# A nanobody against RsfB, swap by swap

A glutamate juts from a helix of RsfB, the anti-sigma-F factor antagonist of Mycobacterium tuberculosis. Beside it lie small nonpolar residues and the edge of a beta strand, and together they form the site this nanobody addresses. Every structure and binding outcome here is a computer prediction, and none has been measured in an experiment.

Target sequence: MSAPDSITVTVADHNGVAVLSIGGEIDLITAAALEEAIGEVVADNPTALVIDLSAVEFLGSVGLKILAATSEKIGQSVKFGVVARGSVTRRPIHLMGLDKTFRLFSTLHDALTGVRGGRIDR

Starting nanobody: QLQLVESGGGLVQAGGSMRLSCAASGFSSDYAMGWHRQAPGKQRELVAKIRGGSIYYDDSVKGRFTISRDNTKNTVYLQMNSLKVEDTAVYYCAAERYGPSITIRYWGQGTQVTVSS

Here is the predicted structure of the unmutated complex.
């Protein structure tokens, strides 16, 4: 269904945690639509937010900026986690030092556990 | 606030009927609405979808299930007739919006349908 320069965003509630799962390529073409989707989810005032990048095929610098901005926007009172694994997503996040900005998890299960029970580590 | 809440599931004997409802708060008419189901150990699969005037049904339910939409109540229904044991699953309401560079899909939490022989 999707064109080469498109993303799929799936939103689900997991016992008060908003999970935003992204598939496809995050780049300059898709960035604005992704920011709008994140904004819609954040505006619903979730108790925690998880962005799941497991199906992301490319994570450009604009995507890294969006993740950082999302962390700043939701502040300290809303738990925030990112699911990322492998060289497409986790490595760029580490190289940019963003693992010091928000929590990284390897699986959705770990992220859901972490944002419900843990303190936000800086 | 964008919210999908399913109701109407339960236990029913084979050959029986059941109607599922999905309260779709905040979803405008340009969202495609659908029902998916997930049986134990299987992948979630599309059952029926309504987008504008177009309706889709999976071959396994065609003629037995009817999807409908009441825009005045922001509610989507799935009327399930002639139920079979293989229809047993968790049924999820979905809302989808399509843009030039994005597809956004929202899931409800699901409602269990169990069809006994």
């Amino acid at each position: 269904m999707s064109a080469p320069d498109s993303i799929t965003v799936t939103v689900a509630d997991h016992n008060g945690v908003a999970v935003l799962s992204i598939g496809g390529e995050i780049d300059l073409i898709t960035a604005a639509a992704l920011e709008e989707a994140i904004g819609e989810v954040v505006a619903d005032n979730p108790t925690a937010l998880v962005i799941d990048l497991s199906a992301v095929e490319f994570l450009g610098s604009v995507g890294l900026k969006i993740l950082a901005a999302t962390s700043e926007k939701i502040g300290q009172s809303v738990k925030f986690g990112v699911v990322a694994r492998g060289s497409v997503t986790r490595r760029p996040i580490h190289l940019m030092g963003l693992d010091k900005t928000f929590r990284l998890f390897s699986t959705l299960h770990d992220a859901l556990t972490g944002v419900r029970g843990g303190r936000i580590d800086r | 606030q964008l919210q999908l809440v399913e109701s109407g599931g339960g236990l029913v004997q084979a050959g029986g009927s059941m109607r599922l409802s999905c309260a779709a708060s905040g979803f405008s008419s340009d969202y495609a609405m659908g029902w998916h189901r997930q049986a134990p150990g299987k992948q979630r699969e599309l059952v029926a979808k309504i987008r504008g005037g177009s309706i889709y049904y999976d071959d396994s339910v065609k003629g037995r299930f009817t999807i409908s939409r009441d825009n005045t109540k922001n509610t989507v229904y799935l009327q399930m007739n002639s139920l079979k044991v293989e229809d047993t699953a968790v049924y999820y309401c979905a809302a989808e919006r399509y843009g030039p560079s994005i597809t956004i899909r929202y899931w409800g939490q699901g409602t269990q349908v169990t069809v006994s022989s």

Residues are numbered sequentially along each chain, without an antibody numbering scheme. The glutamate is target E40, and it forms a salt bridge with binder R97. Further along the binder's CDR3 loop, the backbone hydrogen-bonds to target I7, V9 and V11, like an extra strand in a sheet. Each round starts from the best design so far.

## Round 1: S101F and R105Q

In CDR3, binder S101 touches target T30 and makes a backbone bond to I7, while binder R105 pairs its backbone with target V9 and V11. With both swapped, computed binding is about level, and the starting design stays.

The backbone bonds persist, and F101 also reaches target P4 and I29. Binder R97 gains a salt bridge to target E36, while binder W107 loses target T10. Gains and losses may cancel.

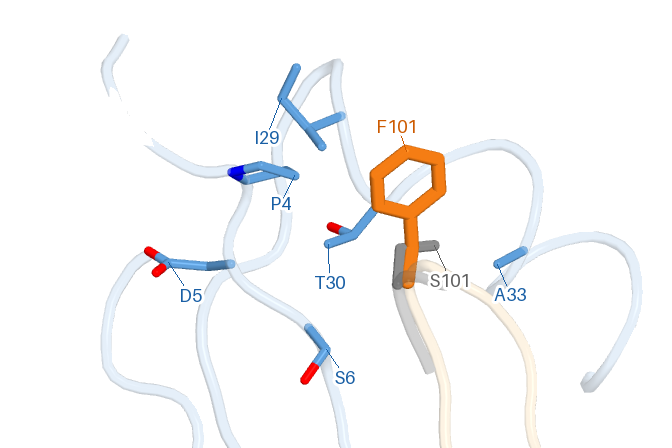
S101F near target P4, I29 and T30, with the old side chain gray, the new one orange and target residues blue. Each close-up shows one of several predicted models, with close polar atoms joined by dashes; the text goes by what most predictions agree on, which may be fewer bonds.

## Round 2: S101V and I104L

Binder S101, beside target T30, becomes valine, and binder I104, resting against A37 on the target helix, becomes leucine. The pair comes out ahead in the prediction and is carried forward.

V101 keeps the serine's contacts, and L104 now leans on target V9. Valine may suit the methyl group of T30, or leucine may fit better between strand and helix, but neither swap can be credited alone.

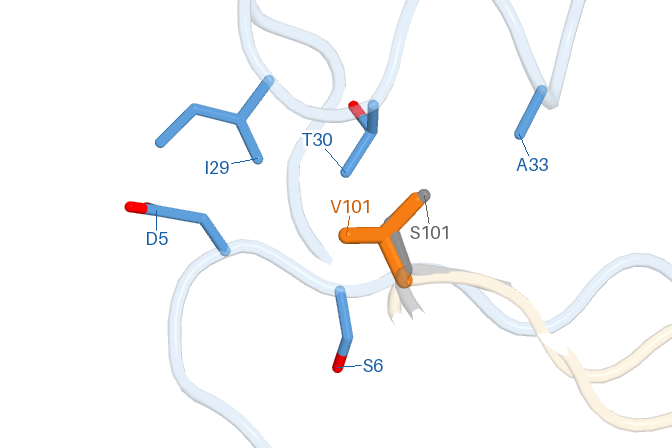
S101V beside target I29, T30 and A33.

## Round 3: Y56E

Binder Y56 lies in CDR2 and makes no lasting contact with the target. With glutamate there, computed binding goes up, and the swap is kept.

E56 has no steady partner on the target either, so the contacts do not explain the gain.

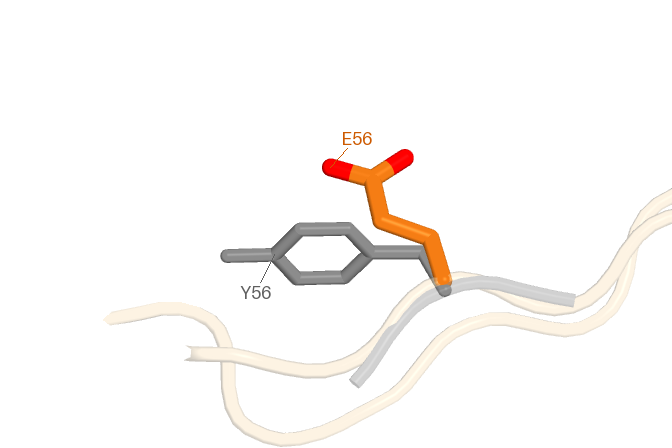
Y56E, with no target residue near enough to draw.

## Round 4: R105W

Binder R105 holds target V9 and V11 through its backbone. Tryptophan in its place comes out behind in the prediction, so arginine stays.

W105 keeps those bonds and adds contact with target T10. However, binder W107 loses target A12, and binder L2 loses a contact it had with target E40. The bulky ring may shift how the framework sits.

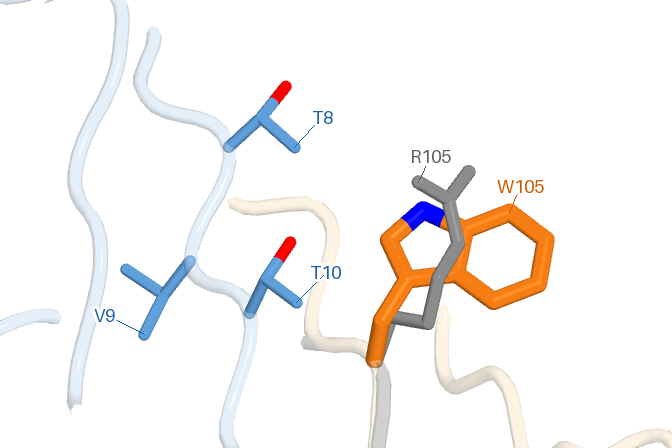
R105W alongside target T8, V9 and T10.

## Round 5: I102Q

Binder I102, in CDR3, nestles among target I7, V9 and A33, where strand meets helix. When it becomes glutamine, computed binding goes down sharply, and the swap is dropped.

Q102 retains only A33. Binder R97 trades target E40 for E36, and binder Y106 loses its hydrogen bond to E40. New contacts with target I29 and T8 do not compensate. A polar amide probably gives up water here without finding a partner among the nonpolar side chains.

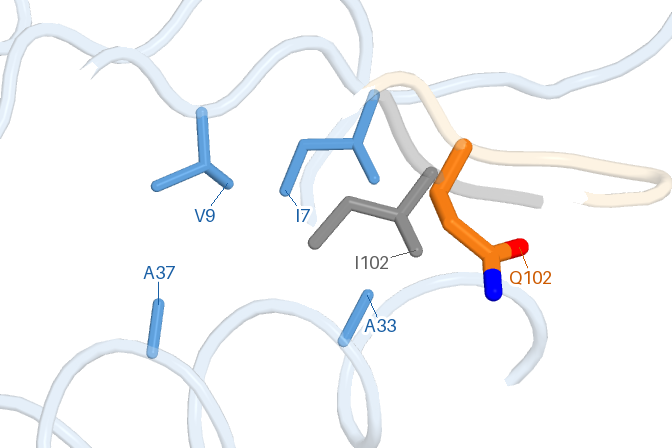
I102Q among target I7, V9, A33 and A37.

## Round 6: V101G

Binder V101 lies against target T30, and glycine removes its side chain altogether. This design falls behind in the prediction and is set aside.

The backbone bond to target I7 survives and binder R105 picks up target T10, but the T30 contact disappears. Lost packing and a more flexible loop are both plausible costs.

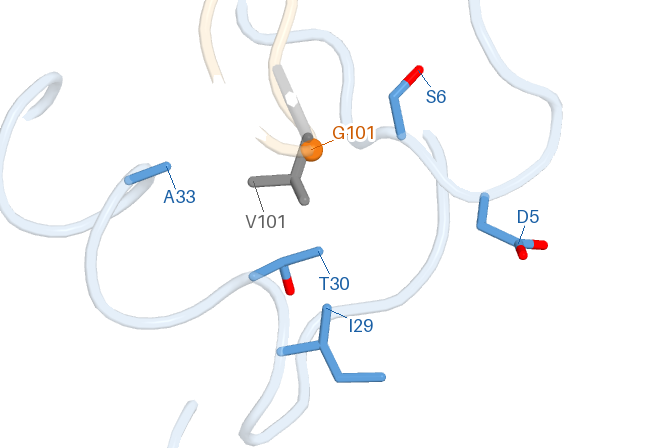
V101G near target I29, T30 and A33.

## Round 7: L104V

In the best design so far, binder L104 touches both V9 and A37 of the target. Shortening it to valine nudges computed binding up slightly, and the swap is carried forward.

V104 only grazes target V9, A37 and E40, so added contact is not the explanation. Valine's preference for strands might help, although the original isoleucine shares that preference.

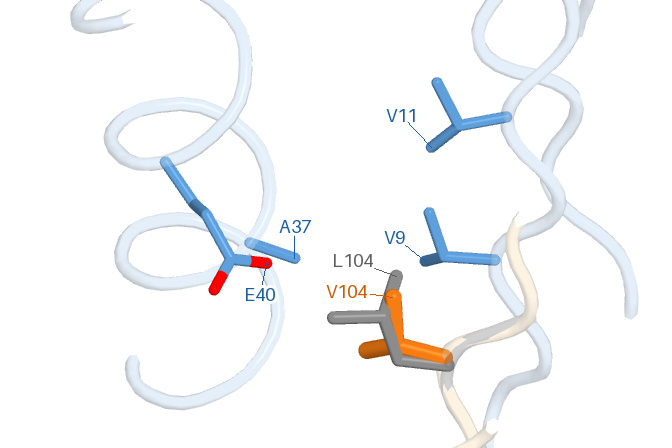
L104V facing target V9, V11, A37 and E40.

## Round 8: R97D

Binder R97 forms the salt bridge with target E40, and aspartate reverses its charge. The design comes out far behind in the prediction, and arginine is retained.

D97 finds no stable partner, and binder L2, Y106 and the CDR1 residue Y31 all lose their contacts with E40. Repulsion between the two acids likely unsettles the whole cluster around the glutamate.

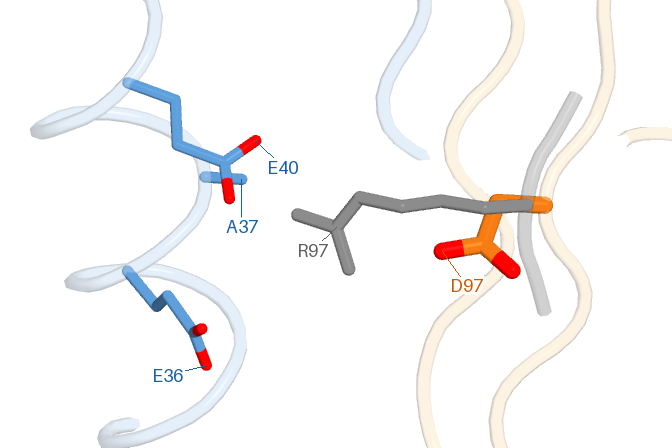
R97D opposite target E36, A37 and E40.

## Round 9: V101D and V104L

Binder V101, touching target T30, becomes aspartate, while binder V104, skimming target V9, A37 and E40, returns to leucine. Computed binding goes down, and neither swap is kept.

L104 regains V9 and A37, and binder Q1 adds a hydrogen bond to target D44. D101 keeps its backbone bond but loses T30, as glycine did. Since leucine was only slightly behind valine, aspartate probably bears part of the cost.

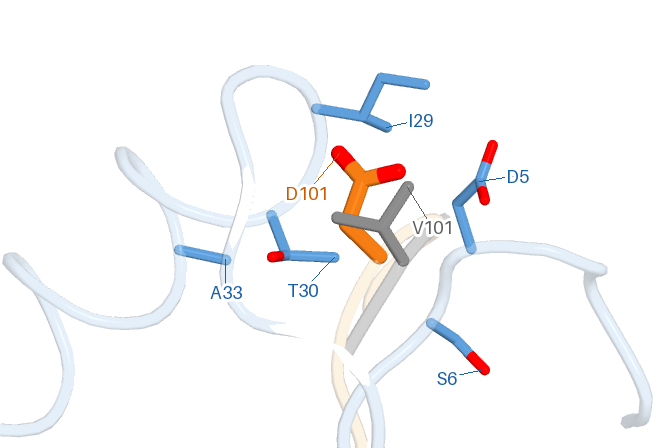
V101D next to target D5, I29 and T30.

## Round 10: V101W

Binder V101, the neighbor of target T30, now becomes a much larger tryptophan. The prediction is roughly a tie, so valine stays.

W101 keeps T30 and the backbone bond, and spreads onto target D5 and I29. Binder Q1 and Q109 add hydrogen bonds to target D44 and D13, respectively. The position seems open enough to accept bulk without rewarding it.

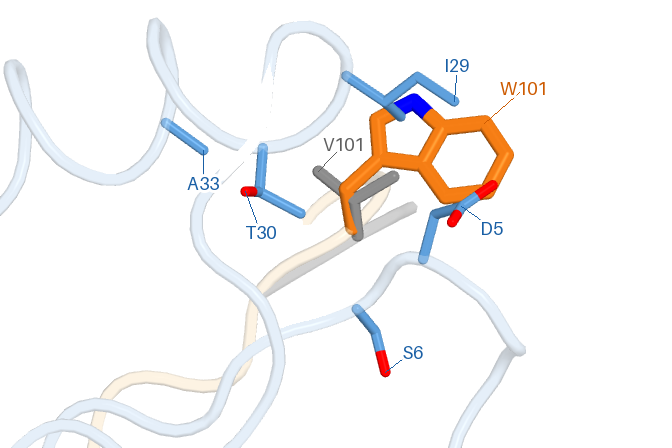
V101W with target D5, S6, I29 and T30.

## Round 11: I102Y

Tyrosine replaces binder I102 in its niche among target I7, V9 and A33. The swap comes out behind in the prediction and is discarded.

Like glutamine, Y102 touches only A33. Among other shifts, binder V101 slides from target T30 to I29, and binder W107 loses target A12. The ring is probably too large for the space that isoleucine fills.

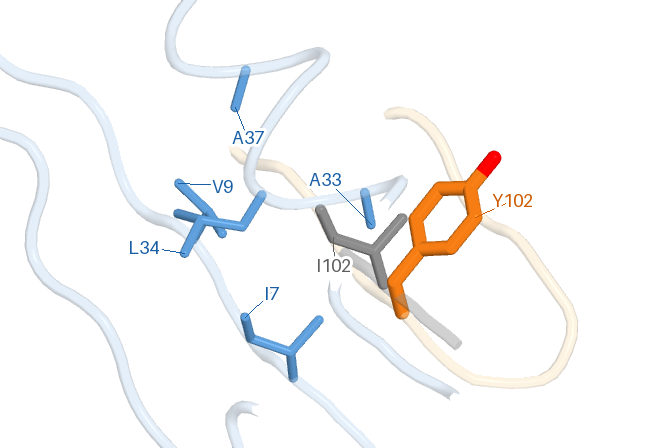
I102Y amid target I7, V9, A33 and L34.

## Round 12: V101S and R105F

Binder V101, against target T30, reverts to serine, and binder R105, paired with target V9 and V11, becomes phenylalanine. Computed binding goes down steeply, leaving the best design so far unchanged.

Both positions keep their contacts, and F105 gains target T10 as binder W107 loses it. Binder L2 and Y31 let go of target E40, though new contacts form at target D13 and D44. The ring may disturb the framework while serine offers less nonpolar surface, but their shares cannot be separated.

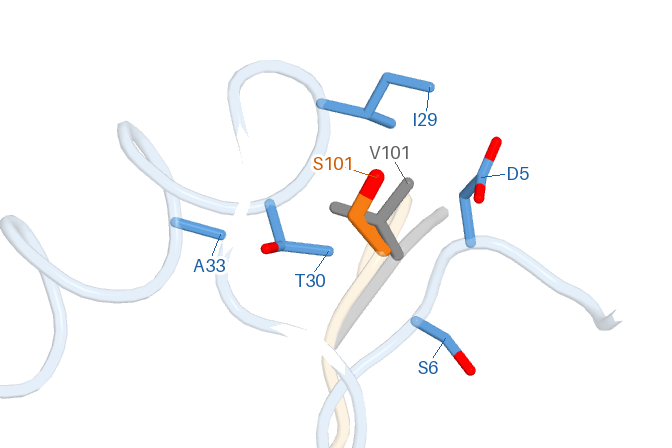
V101S close to target I29, T30 and A33.

## Round 13: V101Y and R105W

Aromatic rings replace both binder V101, by target T30, and binder R105, along target V9 and V11. The combination trails in the prediction and is not kept.

Y101 adds target I29 and W105 adds target T10, while binder W107 again loses target A12. The resemblance to round 4 suggests that the tryptophan is responsible.

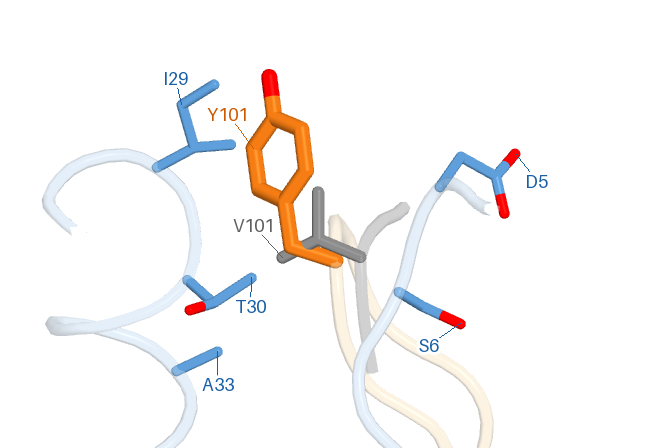
V101Y by target S6, I29 and T30.

## Round 14: I102L and T103Q

Binder I102 sits among target I7, V9 and A33, and binder T103 bonds to the backbone of I7 and V9. With leucine and glutamine in their places, computed binding goes down, and both swaps are dropped.

All those contacts remain, and new backbone bonds even form to target D5 and S6, so the contacts do not explain the loss. Both swaps remove beta-branched residues, which may have helped hold the loop as a strand.

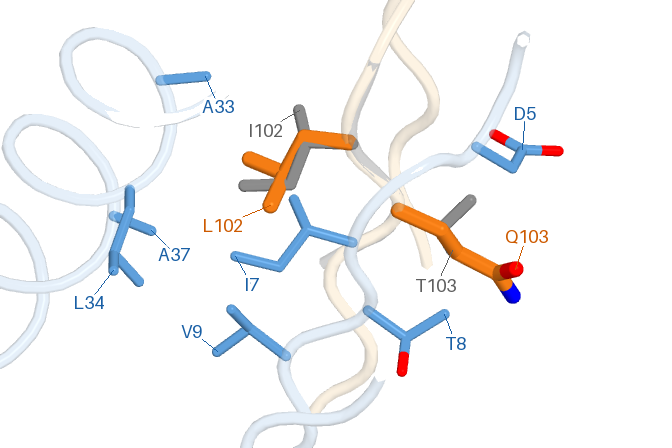
I102L and T103Q against target I7, T8, V9 and A33.

## The resulting design

The overall best is the design from round 7, which carries Y56E, S101V and I104V relative to the start. It comes out far ahead of the starting nanobody in the prediction, and its interface is modelled with confidence.

Final nanobody: QLQLVESGGGLVQAGGSMRLSCAASGFSSDYAMGWHRQAPGKQRELVAKIRGGSIEYDDSVKGRFTISRDNTKNTVYLQMNSLKVEDTAVYYCAAERYGPVITVRYWGQGTQVTVSS

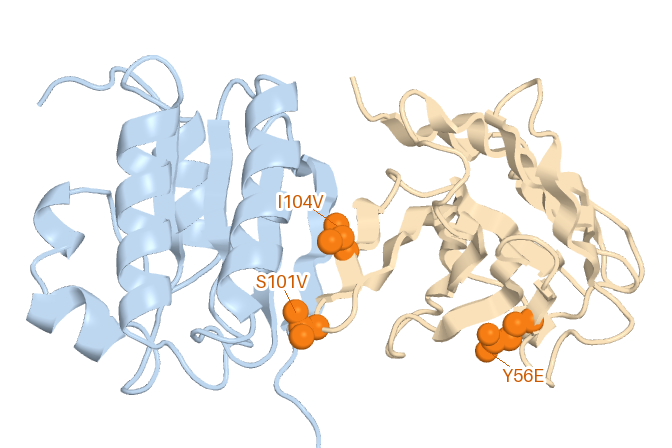
The whole final complex, with the target pale blue, the binder pale orange and the side chains that differ from the start as orange spheres.

## What this target wants from a binder

The predictions favor a binder that extends the target's sheet, with positions 101, 103, 105 and 107 making backbone bonds to target I7, V9 and V11. Two side chains stand out. Binder R97 supplies a positive charge for target E40, supported by L2, Y31 and Y106. Binder I102 supplies a branched, nonpolar fit among target I7, V9 and A33.

At binder position 101, valine is enough to cover target T30, and tryptophan does no better. At 104, valine is slightly preferred to leucine. Glutamate is favored over tyrosine at 56, for no visible reason.

The predictions disfavor an acid at 97, a polar or aromatic residue at 102, glycine and probably aspartate at 101, and tryptophan and possibly phenylalanine at 105. They also favor keeping I102 and T103 over the leucine and glutamine pair. Across these rounds, extra contacts alone are a poor guide to computed binding.